# Substitutions in a nanobody against a BrnT family toxin

The target was a bacterial BrnT family toxin: MEEIKFDWDQWNIQKNEEKHGISVLEAQSAFYDRKILIFDDIEHSSREARYICYARSAYNNTLMIAFTIRNKKIRIISARKISKKERNVYESRK

The starting nanobody, numbered sequentially along its chain, was: QVQLVESGGGLVQPGGSLRLSCAASGFEFLLHGMNWVRQPPGKGLEWVSGITGLIGKTTYADSVEGRFTIIRDNDKKMVYLQMTSLKTEDTAVYYCAKDKFNGDRPSGNLEDLRSEGQGTQVTVSS

Co-folded model of the target and the binder:
Amino acid sequence: MEEIKFDWDQWNIQKNEEKHGISVLEAQSAFYDRKILIFDDIEHSSREARYICYARSAYNNTLMIAFTIRNKKIRIISARKISKKERNVYESRK
Amino acid sequence: QVQLVESGGGLVQPGGSLRLSCAASGFEFLLHGMNWVRQPPGKGLEWVSGITGLIGKTTYADSVEGRFTIIRDNDKKMVYLQMTSLKTEDTAVYYCAKDKFNGDRPSGNLEDLRSEGQGTQVTVSS
Repeated sequence: MEEIKFDWDQWNIQKNEEKHGISVLEAQSAFYDRKILIFDDIEHSSREARYICYARSAYNNTLMIAFTIRNKKIRIISARKISKKERNVYESRK
Repeated sequence: QVQLVESGGGLVQPGGSLRLSCAASGFEFLLHGMNWVRQPPGKGLEWVSGITGLIGKTTYADSVEGRFTIIRDNDKKMVYLQMTSLKTEDTAVYYCAKDKFNGDRPSGNLEDLRSEGQGTQVTVSS
């Protein structure tokens, strides 16, 4: 069975949990949301493509997650609960 | 540049089997849903099957469910369509198509799909 593979660095794990209260397990679980929305984050110019998603976690929170793809793994940059404006985008999806 | 290259078509008898392949490049394959669509002789395109990015949820048109299996290989950036119990009605040019979206979106909505390849001909005839 193929599963989604993740690549976290130590710095991002510690900073994200301290700042947003979202564990690595919760953030990873959101990528299994069948209603996940993913956007290119072109306006954060960098040498590496960056993405944003809105997705529901296994803890029933709806998260905004910034991430990249490295070596066919998801590298989560940050994960937080969505804002009110972002919730409207996620919930209006058909 | 997005490229989708189909292969594996051919001439088979009714009841036969065939496996189509699609090689994909030029986009982040892990994140995008992939689909098979087909164009029967003298008809428009019709959706056959889809598989989402990430979790790989599969869906099928009613006319092929139980007979066809869509498979993706993220390491090789390949999509396959395993066809069994083929019928003359399955005769068509088959195209691989990229979904604009990820998530729960292998859909029958052709307007959300982008096809780039020449297709591969499947002919089911006695």

All structures and binding outcomes here were computed, and none was checked by experiment.

## p.Leu54Trp

For predicted binding, p.Leu54Trp made the nanobody inferior to the starting sequence, which remained the working design. Leu54 had rested against target Ile4, but the mutant could not be placed with confidence. An indole may have been too bulky for this aliphatic contact.

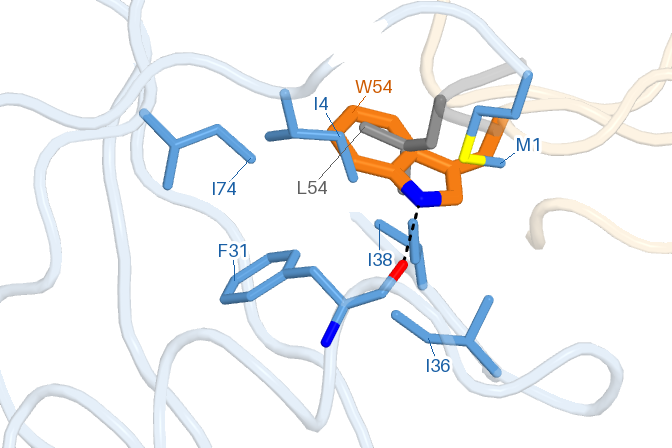
The p.Leu54Trp site, with the old side chain in gray, the new one in orange and target residues, including Ile4, Phe31 and Ile36, in blue. Only one of the repeated predictions is pictured each time, with dashes for its possible hydrogen bonds; only those that persist from model to model count as bonds in the text.

## p.Leu30Val

When p.Leu30Val was modeled, it appeared to impair binding. Leu30 had only grazed target Ile69 and Lys72, and the mutant had no reliable pose. Valine is shorter and branches nearer the backbone, but such light contacts did not readily explain the loss.

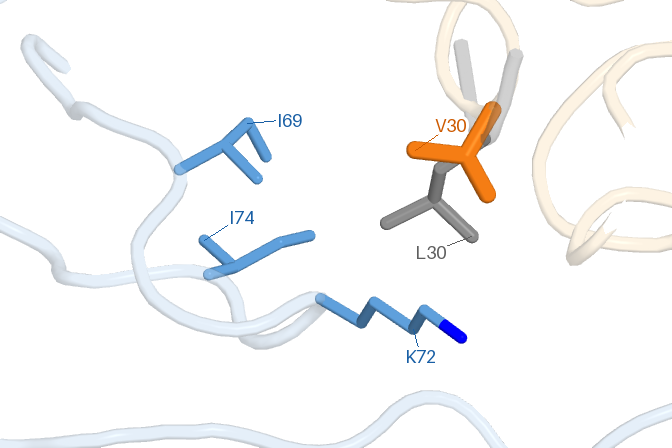
The p.Leu30Val substitution beside target Ile69, Lys72 and Ile74.

## p.Leu54Tyr

The predicted outcome of p.Leu54Tyr was a large loss in target engagement. With a phenol replacing the leucine that had met target Ile4, no convincing complex emerged. As with tryptophan, I suspected that a rigid ring fitted poorly.

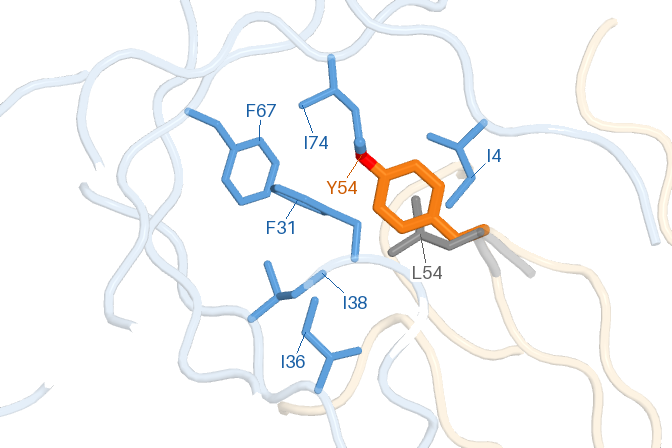
The p.Leu54Tyr site with target Ile4, Phe31, Ile36 and Phe67.

## p.Ile55Trp/p.Asp104Trp

With p.Ile55Trp/p.Asp104Trp, computed binding deteriorated relative to the working design. Ile55 had lain against target Ile4 and Tyr32, while Asp104 had formed a salt bridge with target Arg34. The mutant, whose placement was uncertain, added bulk at both sites and gave up the charge, so either substitution could have been responsible.

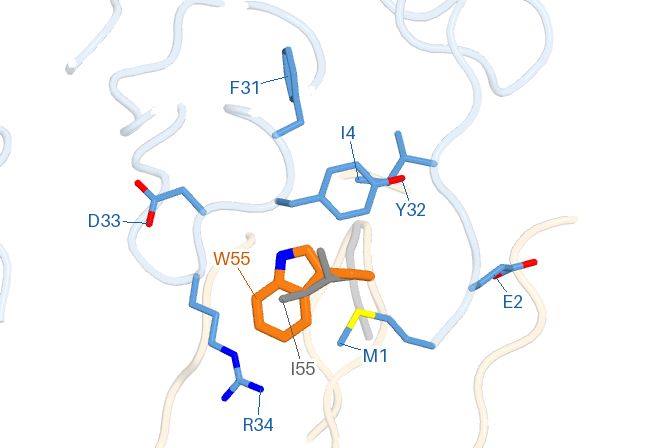
The p.Ile55Trp substitution near target Glu2, Ile4 and Tyr32.

## p.Glu28Ser

As a binder, the p.Glu28Ser mutant was predicted to be far inferior to the working design. Glu28 had leaned on target Ile69, presumably through its methylene groups. Serine might have been too short to reach, although there was no dependable pose to confirm this.

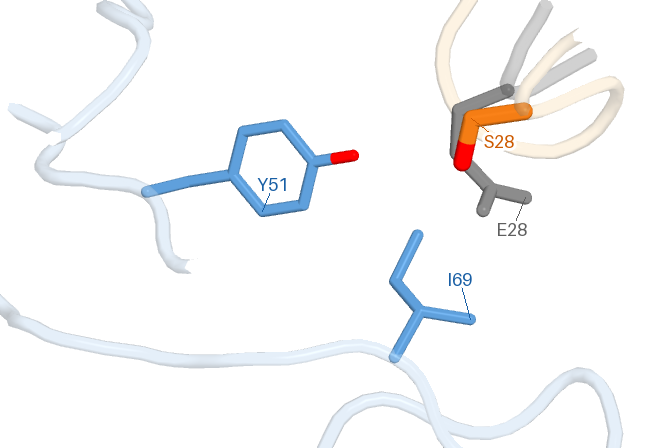
The p.Glu28Ser site with target Tyr51 and Ile69.

## p.Leu31Phe/p.Asn102Leu

Modeling p.Leu31Phe/p.Asn102Leu suggested weaker binding. Binder Leu31 had nestled among target Ile38, Tyr51, Phe67 and Ile69, whereas Asn102 had merely brushed target Ile36, Ile38 and Arg93. The mutant's position was unresolved. Phenylalanine may have crowded the hydrophobic patch, but its effect could not be separated from that of the new leucine.

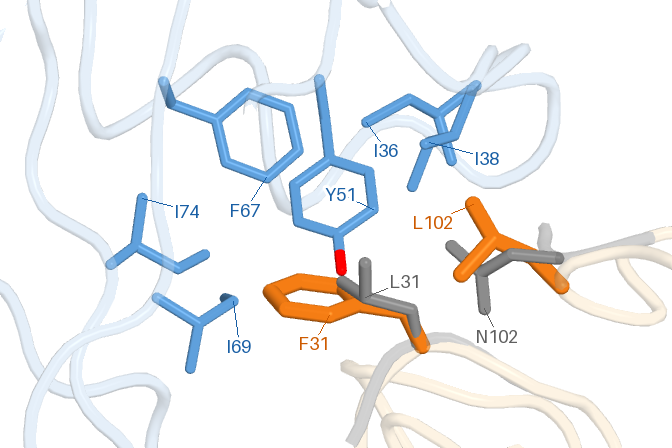
The p.Leu31Phe/p.Asn102Leu mutant laid onto the working design's pose, with target Ile36, Ile38, Tyr51 and Phe67.

## p.Leu31Arg/p.Arg105Pro

The computed result of p.Leu31Arg/p.Arg105Pro was a severe loss of binding, with no trustworthy pose. A charge replaced the leucine on the target's hydrophobic patch around Phe67, which was probably costly. Proline removed the positive charge that binder Arg105 had held near target Arg93, but it may also have strained the loop.

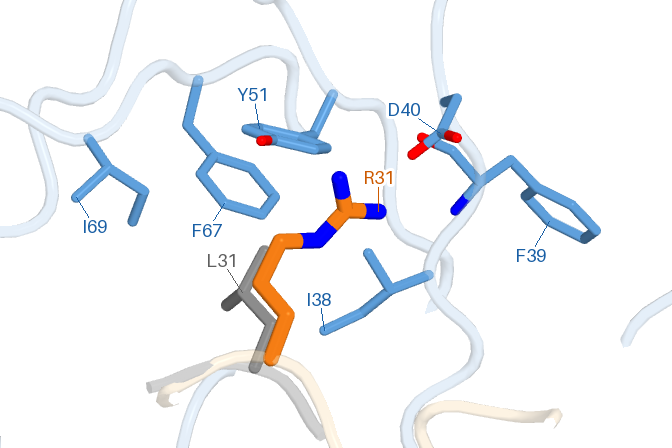
The p.Leu31Arg substitution laid onto the working design's pose, among target Ile38, Tyr51, Phe67 and Ile69.

## p.Leu54Phe

For p.Leu54Phe, predicted binding fell far below that of the working design. Leucine's contact with target Ile4 gave way to an ill-defined complex. Phenylalanine is wholly nonpolar, so the trouble with aromatics here seemed to be shape. Size alone did not explain it, since the larger tryptophan had cost less.

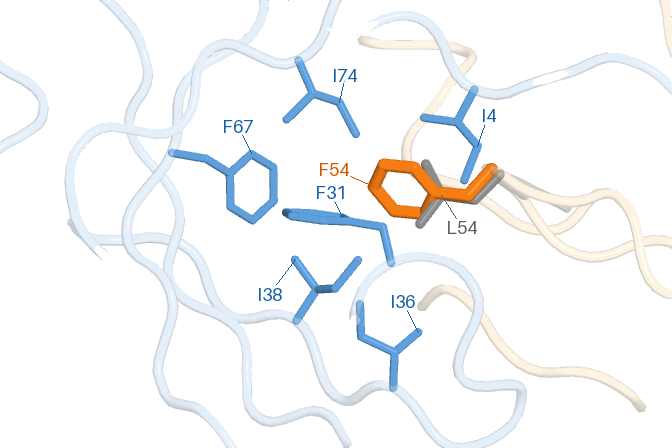
The p.Leu54Phe site with target Ile4, Phe31, Ile36 and Ile74.

## p.Leu30Ile/p.Asp104Ile

In modeled binding, p.Leu30Ile/p.Asp104Ile left the nanobody far behind the working design. Leu30 had only skimmed target Ile69 and Lys72, while Asp104 had paired with target Arg34, a salt bridge isoleucine cannot make. No credible pose was found, and since a β-branched residue at binder position 30 had already hurt alone, both substitutions remained suspect.

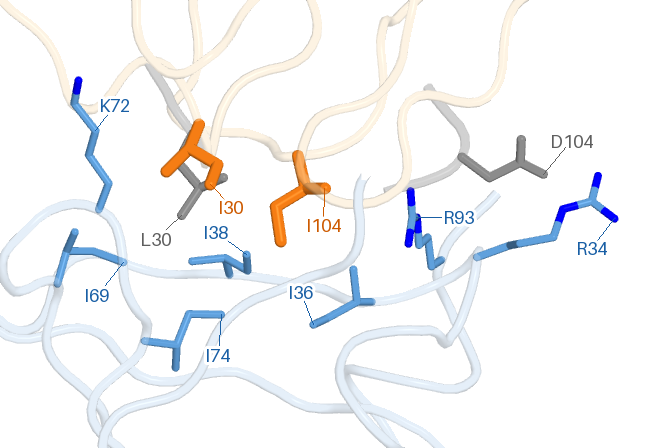
The p.Leu30Ile/p.Asp104Ile mutant superposed on the working design's pose, with target Arg34, Ile36, Ile69 and Lys72.

## p.Glu28Met

In the model, p.Glu28Met appeared to impair binding severely. Methionine might have been expected to take over glutamate's packing against target Ile69, yet the mutant could not be positioned reliably. That contact did not explain the result; perhaps the carboxylate mattered in its own right.

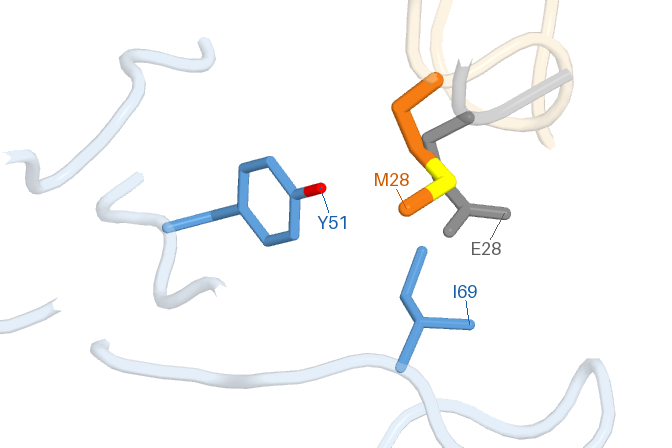
The p.Glu28Met substitution beside target Tyr51 and Ile69.

## p.Leu54Glu/p.Arg105Asn

The outcome of p.Leu54Glu/p.Arg105Asn was a large loss in predicted engagement, and the geometry of the complex was uncertain. A carboxylate stood in for the leucine that had touched target Ile4. The cost of desolvating it may have outweighed any relief from removing binder Arg105 from beside target Arg93.

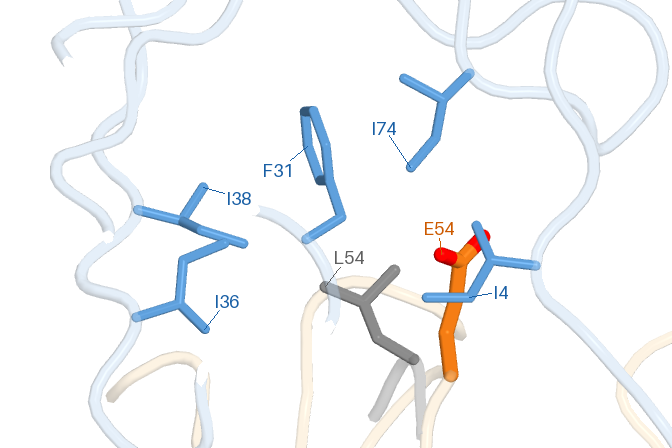
The p.Leu54Glu substitution laid onto the working design's pose, near target Ile4, Phe31 and Ile36.

## p.Leu31His/p.Arg105His

With p.Leu31His/p.Arg105His, expected binding deteriorated sharply, and no firm pose emerged. A polar imidazole was plausibly a poor replacement for leucine against target Ile38, Tyr51, Phe67 and Ile69. Histidine at binder position 105 should have eased the repulsion from target Arg93, but its own effect was not isolated.

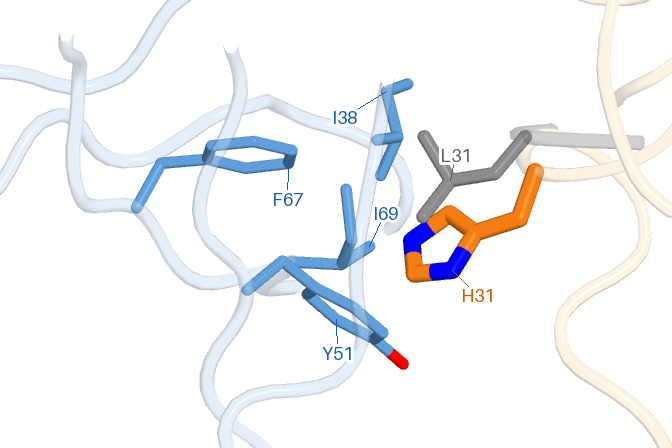
The p.Leu31His substitution superposed on the working design's pose, with target Ile38, Tyr51, Phe67 and Ile69.

## p.Glu28Leu/p.Gly103Lys

By prediction, p.Glu28Leu/p.Gly103Lys made a much poorer binder than the working design. Glu28 had packed against target Ile69, and Gly103 had lightly touched target Ile36 and Arg93. Losing the glutamate or bringing lysine near that arginine could each have hurt, but the mutant's placement was too doubtful to tell.

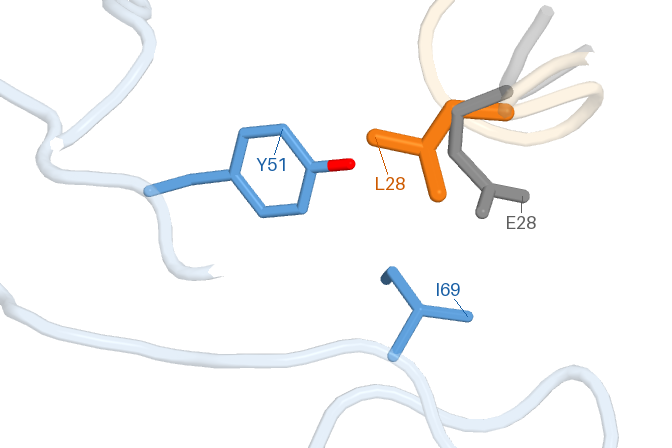
The p.Glu28Leu site with target Tyr51 and Ile69.

## p.Lys57Ile/p.Asp104Asn

When p.Lys57Ile/p.Asp104Asn was modeled, it appeared to enhance binding, and this mutant became the working design. Ile57 packed against target Arg34 as lysine had, but without setting a positive charge beside it. Asn104 gave up the salt bridge to Arg34, instead hydrogen-bonding to the backbone of target Phe31 and Asp33 and lying against Arg34 and Ile36.

Unlike a carboxylate, an amide can donate hydrogen bonds as well as accept them, which may have suited this stretch of main chain. The substitutions came together, however, so neither could be given the credit alone.

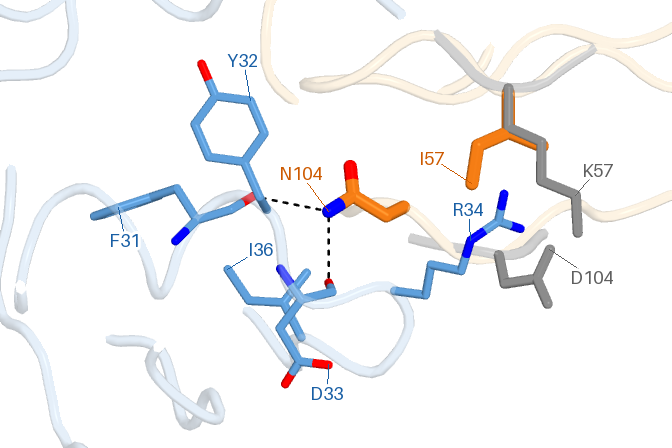
The p.Lys57Ile/p.Asp104Asn sites, with the old binder laid onto the new pose, near target Phe31, Asp33, Arg34 and Ile36.

## p.Ile55Trp/p.Gly103Tyr

The predicted result of p.Ile55Trp/p.Gly103Tyr was a heavy loss of binding against the new working design. In that design, Ile55 packed against target Ile4 and Tyr32 and shared a main-chain hydrogen bond with target Glu2, while Gly103 just reached target Ile36 and Ile38. Large rings may have crowded either site, and the mutant had no well-defined pose.

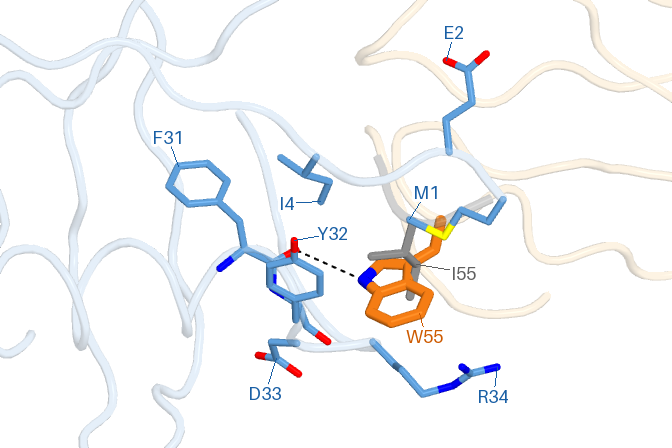
The p.Ile55Trp site with target Met1, Glu2, Ile4 and Tyr32.

## p.Asn102Arg

With p.Asn102Arg, computed binding improved, and the substitution was carried into the working design. Asn102 had rested on target Ile38. Arginine kept that contact, extended the packing to target Tyr51 and formed a salt bridge with target Asp40. It seemed to suit a surface where hydrophobic residues adjoined an acid, offering a long stem to pack and a charged tip to pair.

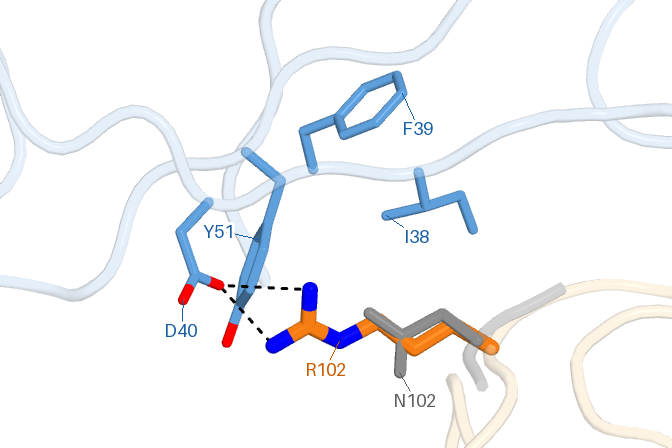
The p.Asn102Arg substitution beside target Ile38, Asp40 and Tyr51.

## p.Gly103Met

For predicted binding, p.Gly103Met made the nanobody far inferior to the working design. Glycine had only brushed target Ile36 and Ile38, and methionine gained packing against target Arg93. However, binder Arg102 came off target Ile38, and binder Asn104 lost both its hydrogen bond to the target Phe31 backbone and its packing against Arg34. Accommodating the side chain apparently displaced its neighbors.

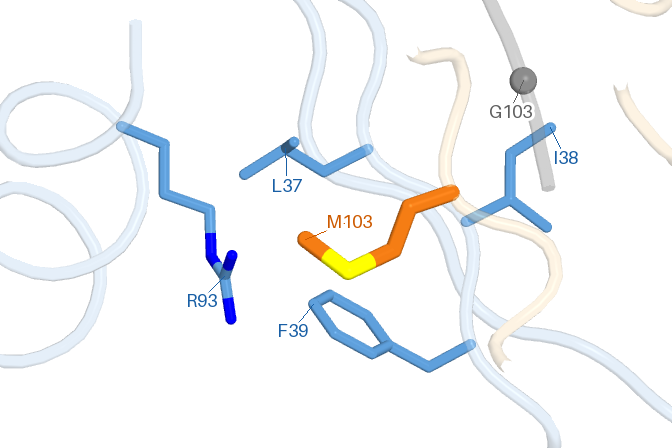
The p.Gly103Met site, with the old binder laid onto the new pose, near target Leu37, Ile38, Phe39 and Arg93.

## p.Gly103Val

Modeling p.Gly103Val indicated badly impaired binding. Valine turned glycine's faint touch on target Ile38 into real packing, but binder Arg102 lost its contacts with target Ile38 and Tyr51 and its salt bridge to Asp40. As with methionine, a local gain came at a neighbor's expense, suggesting that the loop needed glycine's small size or backbone freedom.

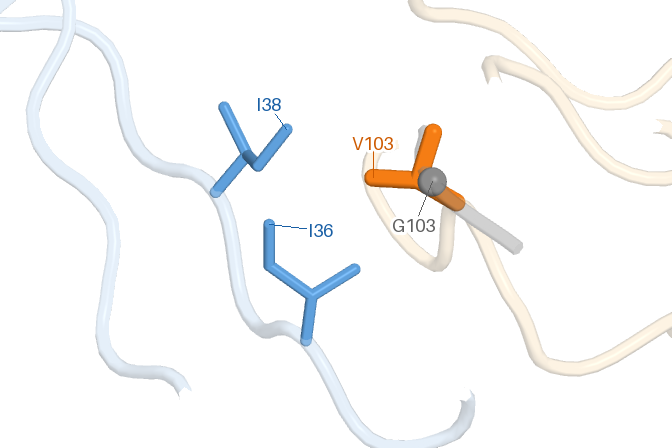
The p.Gly103Val substitution beside target Ile36 and Ile38.

## The final design: p.Lys57Ile/p.Asn102Arg/p.Asp104Asn

The best design overall carried p.Lys57Ile/p.Asn102Arg/p.Asp104Asn: QVQLVESGGGLVQPGGSLRLSCAASGFEFLLHGMNWVRQPPGKGLEWVSGITGLIGITTYADSVEGRFTIIRDNDKKMVYLQMTSLKTEDTAVYYCAKDKFRGNRPSGNLEDLRSEGQGTQVTVSS

It was predicted to bind far better than the starting nanobody, with moderate confidence in the modeled interface.

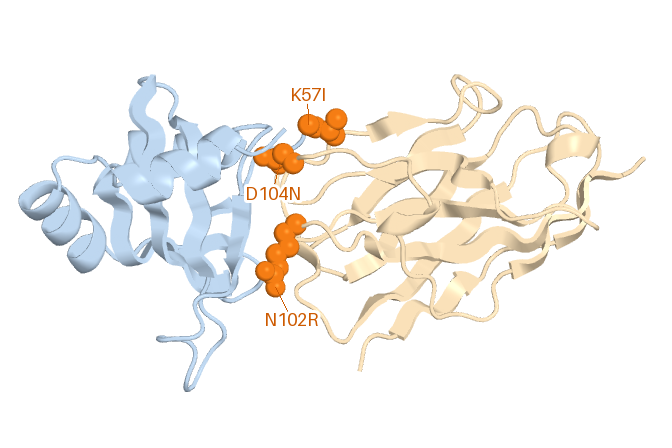
The final complex, with the target pale blue, the binder pale orange and the side chains from p.Lys57Ile/p.Asn102Arg/p.Asp104Asn as orange spheres.

## What the predictions favored

The predictions favored medium-sized aliphatic side chains on the target's hydrophobic surface. In the final model, binder Leu31 lay on target Ile38, Tyr51, Phe67 and Ile69, and Leu30 on target Ile69 and Ile74. Binder Leu54 met target Ile4, Phe31 and Ile36, while Ile55 met target Met1, Ile4 and Tyr32. Binder Glu28, against target Tyr51 and Ile69, was preferred to serine or methionine, for reasons its packing did not settle.

Around that core, they favored arginine at binder position 102 to reach target Asp40, glycine at 103 to preserve its neighbors' contacts, and the combination of asparagine at 104 on the target backbone with isoleucine at 57 against target Arg34. Binder Arg105 hydrogen-bonded to the backbone of target Lys94 despite the nearby charge of target Arg93; it was never changed alone, so its value remained open.

They argued against aromatics at binder position 54, valine at 30 and added bulk at 103. Less directly, because the evidence came from double mutants, they also disfavored polar or aromatic residues at 31, glutamate at 54, tryptophan at 55 and large hydrophobic residues at 104.